# A nanobody against a bacterial dehydratase, mutation by mutation

We begin with a nanobody of 125 residues, modelled with its three binding loops resting along a strand and a neighbouring helix of its target, the 3-hydroxyacyl-[acyl-carrier-protein] dehydratase of Myroides guanonis. Every structure here is computed, as is every verdict on whether binding rises, falls or holds; nothing is measured.

Here is the target: MLKEFYSVEQFEKEGDSYSAVILLNENHSIFEGHFPQNPVMPGVCMMQIVKDIVENTFEKQLFMQQVSNVKFMSLINPFDSNSIRLDFTVNELDSTFKVKSSITHKGVTAFKMNSSYLEK

And here is our starting design: QVQLVESGGGSVQAGGSLRLSCAASGRTDDLVVMAWFRQAPGKERENVAVISRYLGITYYAESVKGRFTISRDNAKNTVYLQMNSLKPEDTAVYYCAASTTLRAKGAKPSDYSYWGQGTQVTVSS

Computed backbone of the complex, before any changes:
Amino acid sequence: MLKEFYSVEQFEKEGDSYSAVILLNENHSIFEGHFPQNPVMPGVCMMQIVKDIVENTFEKQLFMQQVSNVKFMSLINPFDSNSIRLDFTVNELDSTFKVKSSITHKGVTAFKMNSSYLEK
Amino acid sequence: QVQLVESGGGSVQAGGSLRLSCAASGRTDDLVVMAWFRQAPGKERENVAVISRYLGITYYAESVKGRFTISRDNAKNTVYLQMNSLKPEDTAVYYCAASTTLRAKGAKPSDYSYWGQGTQVTVSS
């Protein structure tokens, strides 16, 4: 349900480390509802973006099996900057993807998560 | 250290087809994007097509849309350019390029770190 919510502006890989520069659509209806006149990036949208990017990176459909160490460390207002940076590392073993991820906004870490996914 | 080797260039009459290949070797694991550029005599090198190794992204220059198709075979570390309905204006040296960084369009030569030697394509009237 995140169609037209974001686009990937830049993507790079070094070994098992990945980074993406993501542009949010600040005019998306999600920000009208969350919250009127005070747009804040929802935490569940950050989690969904990580899953989407991992799925697209490996061209696979995944089930989120476990989530741990979720930290929401600052609020993201897309009108301050619509750009976020996602950094993640992936350990792939058999059909399991173990991911450590962080999202940075305006140079400040806003989100961290450890997650694991099973290939469907 | 990435090496790119183009093949498949040659001469063809207008309306004909050619298929270019670009094989990548060396430390290719971190490549995320490959592209075709071309340079006609006296002109600047221009982007023809871009394909991401991940994310499923393709881009085509407006002048080749509908006639050229870029594709990849990740198992062979190879990118292809199928060129159909060729015109004399397509005559150029075609270069393969690659990078560990994908920008949204990847349309500038400065976006790419690795380059092949080029292969000549000549389209006669």
């Amino acid at each position: 349900m995140l169609k037209e919510f974001y686009s990937v502006e830049q993507f790079e890989k070094e070994g098992d480390s990945y980074s993406a520069v993501i542009l949010l659509n600040e005019n998306h209806s999600i920000f009208e509802g969350h919250f009127p006149q005070n747009p804040v990036m929802p935490g569940v949208c950050m989690m969904q973006i990580v899953k989407d990017i991992v799925e697209n990176t490996f061209e696979k459909q995944l089930f989120m099996q476990q989530v741990s160490n979720v930290k929401f460390m600052s609020l993201i207002n897309p009108f301050d900057s619509n750009s976020i940076r996602l950094d993640f590392t992936v350990n792939e073993l058999d059909s399991t993807f173990k991911v450590k991820s962080s999202i940075t906004h305006k140079g400040v870490t806003a989100f961290k998560m450890n997650s694991s996914y099973l290939e469907k | 250290q990435v090496q790119l080797v183009e093949s498949g260039g040659g001469s063809v009459q207008a309306g004909g087809s050619l298929r270019l290949s670009c094989a990548a070797s060396g430390r290719t694991d971190d490549l995320v994007v490959m592209a075709w550029f071309r340079q006609a005599p006296g002109k600047e090198r221009e982007n023809v097509a871009v394909i991401s190794r991940y994310l499923g992204i393709t881009y085509y220059a407006e002048s080749v849309k509908g006639r050229f198709t870029i594709s990849r075979d990740n198992a062979k570390n190879t990118v292809y350019l199928q060129m159909n309905s060729l015109k004399p204006e397509d005559t150029a040296v075609y270069y393969c390029a690659a990078s560990t960084t994908l920008r949204a369009k990847g349309a500038k030569p400065s976006d790419y770190s690795y380059w092949g030697q080029g292969t000549q394509v000549t389209v006669s009237s």

We number sequentially along each chain, with no antibody scheme. The target's strand runs from Val8 to Glu14, and the binder's CDR3 pairs with it backbone to backbone: Thr100 with target Lys13, Leu102 with Phe11, and Ala104 with Glu9. CDR1 gathers around Lys13, while CDR2 covers Phe11 and reaches the helix at Asn56 and Thr57. Framework Arg72 adds a salt bridge to target Glu59.

This design is the current lead, and each round mutates whichever design holds that place. Mutations always refer to the binder.

## Round 1: Y54M

The Y54M variant's predicted engagement with the target fades sharply. Tyr54, in CDR2, lies against target Phe11, Lys13 and Thr57. With flexible methionine replacing the ring, no reliable pose emerges, which suggests the starting design has little margin for change here.

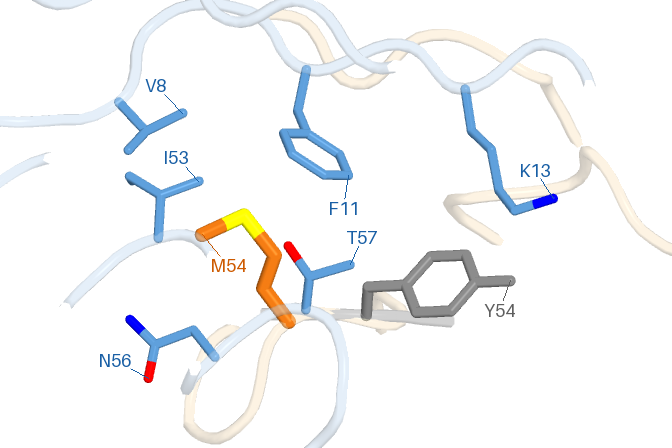
Y54M near target Phe11, Lys13 and Thr57, with the old side chain gray, the new one orange and target residues blue. Each close-up shows one of several predicted models, with close polar atoms joined by dashes; the description keeps to bonds found in a majority of the models.

## Round 2: D30Q and Y54F

Our note on this binder: D30Q with Y54F is expected to make it bind far worse. Asp30, in CDR1, forms a salt bridge with target Lys13 and a hydrogen bond to the Gly15 backbone. Glutamine removes the charge, while Phe54 removes a hydroxyl. The placement becomes uncertain, and we cannot separate the two effects.

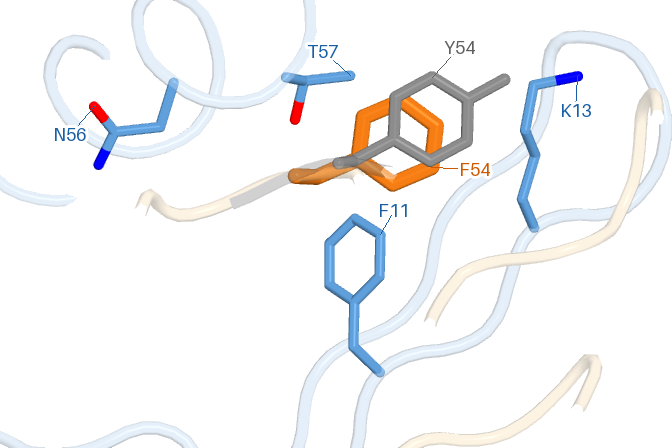
Y54F beside target Phe11, Lys13, Asn56 and Thr57.

## Round 3: Y54F and R103N

Against the current lead, Y54F with R103N likely loses heavily on binding. Arg103, in CDR3, only grazes target Glu9 and Gln10, yet this variant has no dependable pose. Losing a positive charge near the glutamate may matter, though the contacts don't settle it.

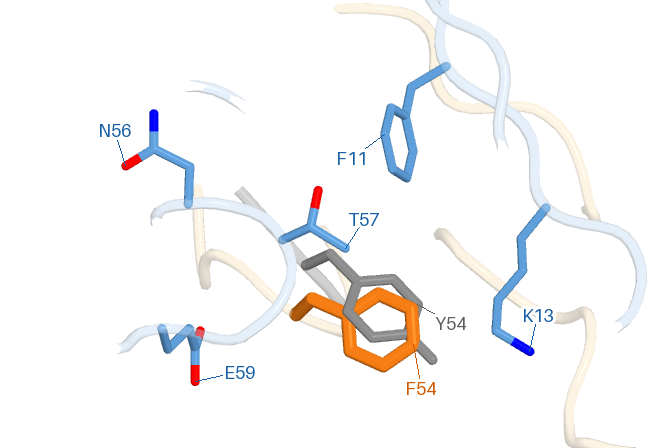
Y54F, overlaid on the earlier pose, near target Phe11, Lys13 and Thr57.

## Round 4: L102I

With L102I, predicted engagement weakens. Leu102 hydrogen-bonds through its backbone to target Phe11. Isoleucine keeps those backbone atoms, but the complex is no longer placed with confidence. Perhaps branching so close to the backbone fits poorly here.

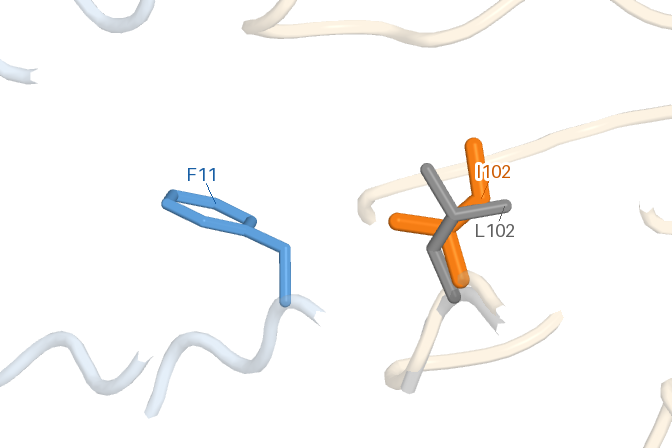
L102I next to target Phe11.

## Round 5: Y54F and A104F

The note for Y54F with A104F reads: much poorer predicted binding. Ala104 sits against target Glu9 while their backbones pair. A phenyl ring could crowd that spot, although position 54 changes too, and there is no trustworthy pose to inspect.

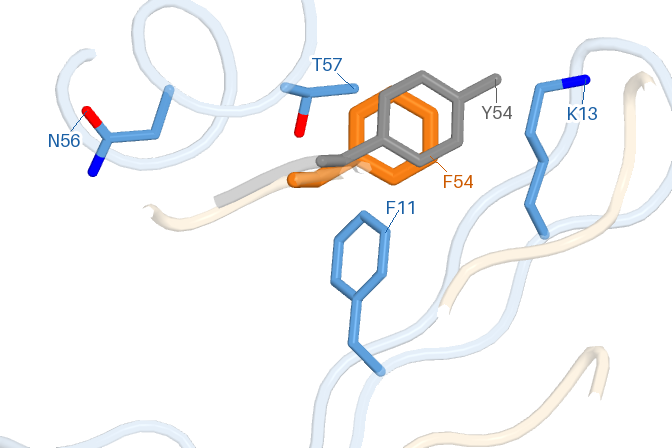
Y54F with target Phe11, Lys13, Asn56 and Thr57.

## Round 6: D29I and Y54R

Set against the current lead, D29I with Y54R likely loses by a wide margin. Asp29, in CDR1, has a backbone hydrogen bond to target Lys13. Isoleucine makes this position hydrophobic, and Arg54 would bring positive charge near that same lysine. Either could account for the unresolved pose.

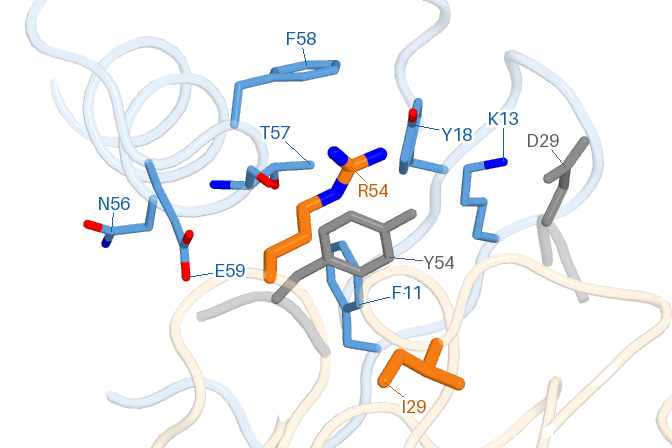
D29I and Y54R, overlaid on the earlier pose, near target Phe11, Lys13 and Thr57.

## Round 7: V32P

The V32P variant's engagement likely falls steeply. Val32 nestles against target Phe11 and Lys13. Proline restricts the backbone and removes its amide hydrogen, so it may reshape CDR1. No convincing arrangement remains.

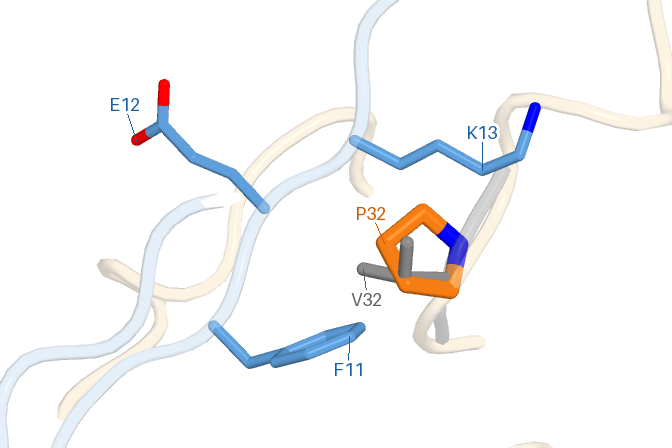
V32P, overlaid on the earlier pose, by target Phe11, Glu12 and Lys13.

## Round 8: D30Y and V32I

We mark D30Y with V32I as binding far worse in prediction. Tyrosine cannot reproduce Asp30's salt bridge to target Lys13, and isoleucine adds bulk where Val32 meets Phe11. The pose is again uncertain. Both variants lacking Asp30 have fared badly, but neither isolates it.

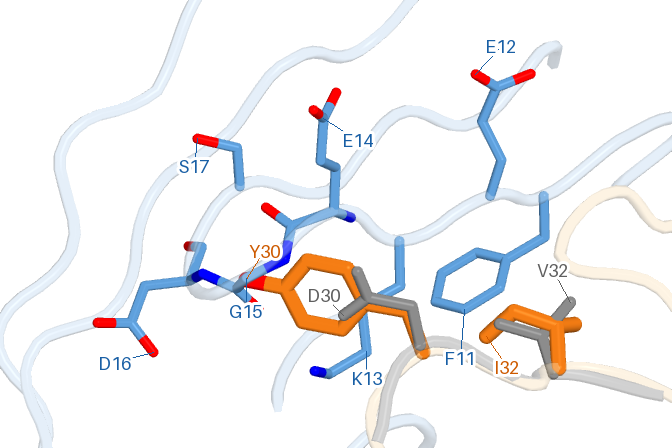
D30Y and V32I, overlaid on the earlier pose, along target Phe11 through Ser17.

## Round 9: A104L

Compared with the current lead, A104L likely loses badly. This time the alanine paired with target Glu9 changes alone, and the model cannot settle on a complex. We can infer that this end of the strand pairing prefers a small side chain.

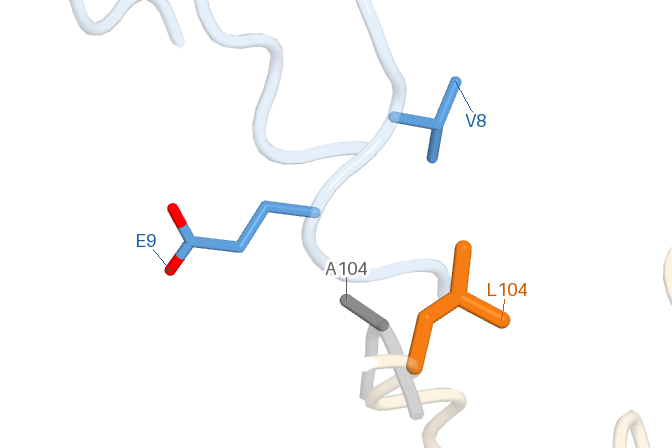
A104L beside target Val8 and Glu9.

## Round 10: L102Y

The L102Y variant's engagement likely intensifies. Leucine offers target Phe11 a backbone hydrogen bond; tyrosine keeps that bond and also lays its side chain against Phe11. Aromatic packing plausibly reinforces the strand pairing. We carry L102Y forward as the current lead.

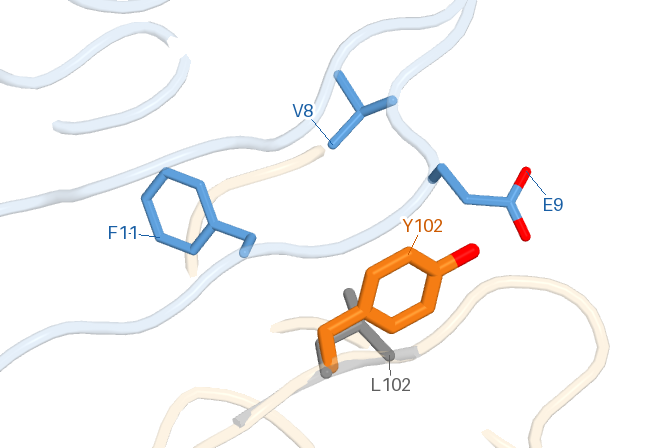
L102Y with target Val8, Glu9 and Phe11.

## Round 11: Y102R

Our note on Y102R is that it should make the binder bind much worse. The ring touching target Phe11 gives way to a flexible, charged chain, and confidence in the pose disappears. Arginine seems a poor partner for this hydrophobic spot.

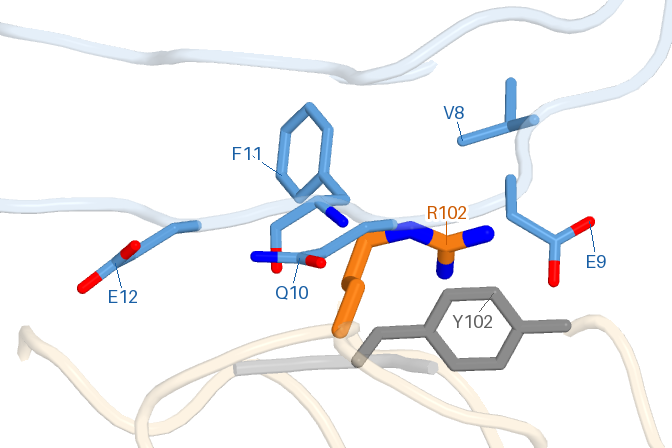
Y102R, overlaid on the earlier pose, along target Val8 through Glu12.

## Round 12: L55R

Against the current lead, L55R likely loses by a long way. Leu55, in CDR2, covers target Val8 and Phe11. Arginine would put a charge on those nonpolar side chains, a reasonable explanation for finding no credible pose.

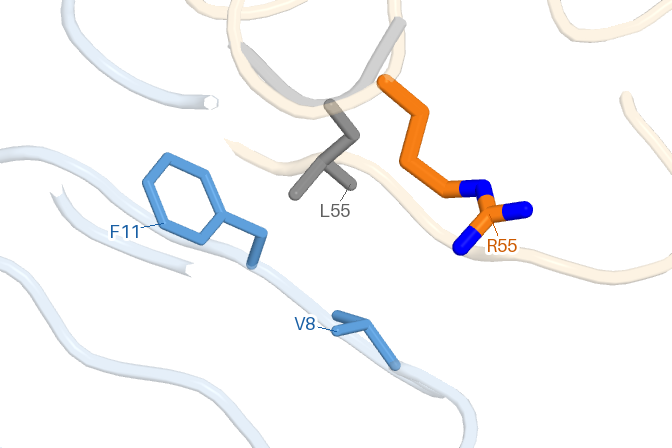
L55R facing target Val8 and Phe11.

## Round 13: Y102F

With Y102F, engagement likely declines. Phenylalanine preserves both the backbone hydrogen bond and the packing with target Phe11. The missing hydroxyl evidently matters to the prediction, but the contacts don't tell us why.

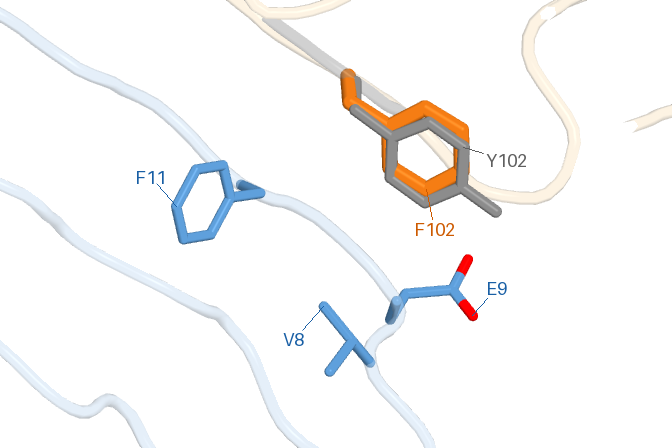
Y102F near target Val8, Glu9 and Phe11.

## Round 14: Y54D and A104N

The note for Y54D with A104N is far weaker expected binding. Aspartate replaces the ring against target Phe11, Lys13 and Thr57 with a short, charged group, and asparagine enlarges the residue beside Glu9. Either might explain why the binder finds no clear seat.

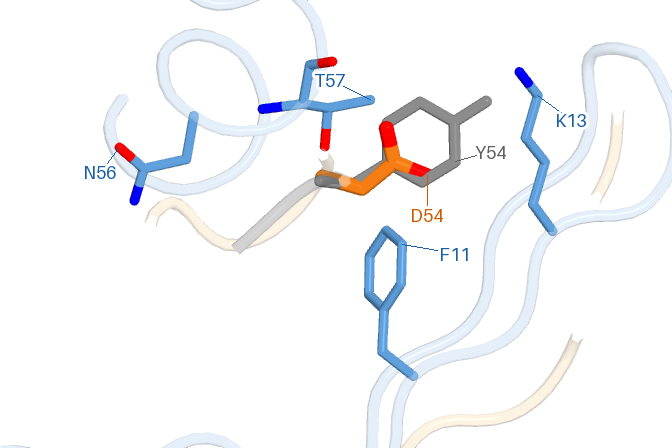
Y54D among target Phe11, Lys13, Asn56 and Thr57.

## Round 15: L55R and Y102N

Beside the current lead, L55R with Y102N likely loses severely. Two residues covering target Phe11 turn strongly polar, and no reliable complex results. L55R is already damaging alone, so we learn little about asparagine.

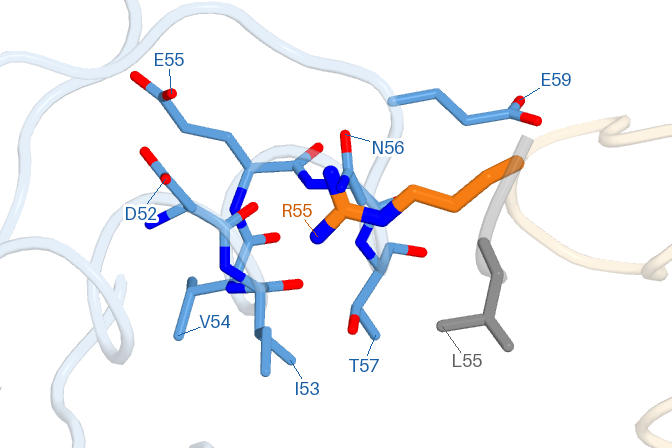
L55R, overlaid on the earlier pose, near target Asp52 through Thr57 and Glu59.

## Round 16: Y54F and Y102L

For Y54F with Y102L, predicted engagement fades. Phe54 still touches target Phe11, Lys13 and Thr57. Leu102 keeps its backbone bond but gives up the packing with Phe11, and Ala104 loses its packing with Glu9.

Notice that this is simply the starting design plus Y54F, and it holds a pose. That suggests the accompanying mutations contribute to the losses in rounds 2, 3 and 5.

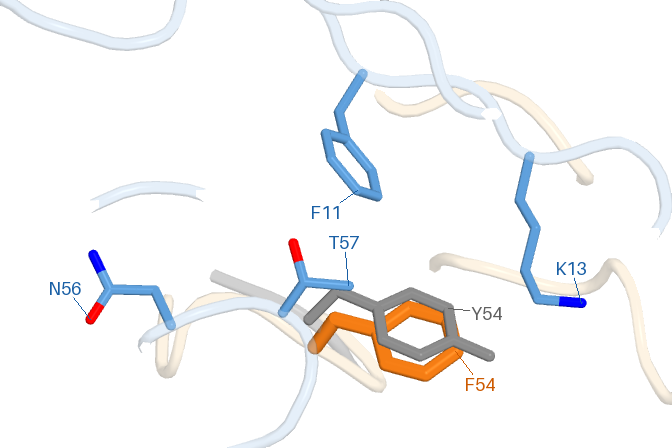
Y54F against target Phe11, Lys13, Asn56 and Thr57.

## Round 17: Y54M and L55I

Our note on Y54M with L55I is that the pair should make the binder bind better. Met54 keeps tyrosine's contacts with target Phe11, Lys13 and Thr57, and adds a backbone hydrogen bond to Thr57. Ile55 still covers Val8 and Phe11. In CDR3, Thr100 regains its backbone bond to Lys13, which the Tyr102 design lacks.

Recall that Y54M alone fares very poorly in round 1. Its effect apparently depends on Ile55, Tyr102 or both, so neither new mutation gets sole credit. We carry both forward.

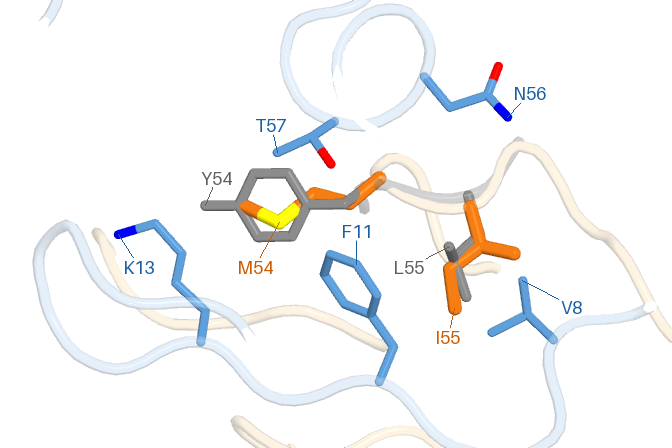
Y54M and L55I with target Val8, Phe11, Lys13, Asn56 and Thr57.

## The resulting design

The best design carries Y54M, L55I and L102Y. Its predicted binding is far better than the starting design's, although the modelled interface is only moderately confident.

Here is its sequence: QVQLVESGGGSVQAGGSLRLSCAASGRTDDLVVMAWFRQAPGKERENVAVISRMIGITYYAESVKGRFTISRDNAKNTVYLQMNSLKPEDTAVYYCAASTTYRAKGAKPSDYSYWGQGTQVTVSS

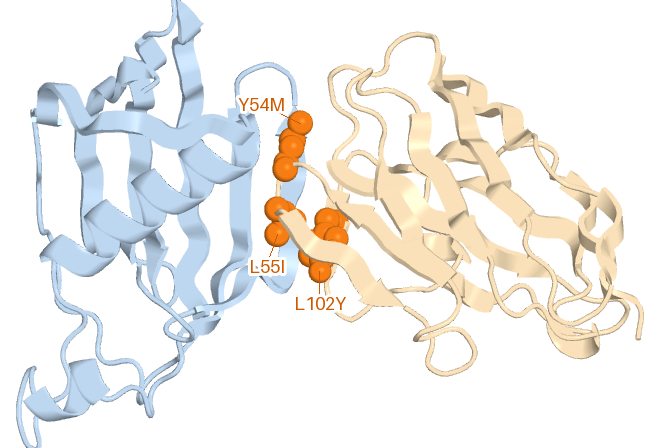
The whole final complex, with the target pale blue, the binder pale orange and side chains that differ from the start as orange spheres.

## What this target wants

The predictions favor a binder that pairs its backbone with target Glu9, Phe11 and Lys13, here through positions 104, 102 and 100, and then surrounds Phe11 with largely nonpolar side chains. Tyrosine does best at 102, ahead of phenylalanine and leucine. Methionine at 54 and isoleucine at 55 do well together alongside that tyrosine, with Val32 completing the patch.

Around the edges, the favored design keeps Asp30 opposite target Lys13 and Arg72 opposite Glu59, though neither salt bridge is tested alone. Position 104 appears to need something as small as alanine.

The predictions argue against arginine at 55 or 102, isoleucine at 102, bulk at 104 and proline at 32. Charged residues at 54 also look unpromising, though we see them only alongside other mutations.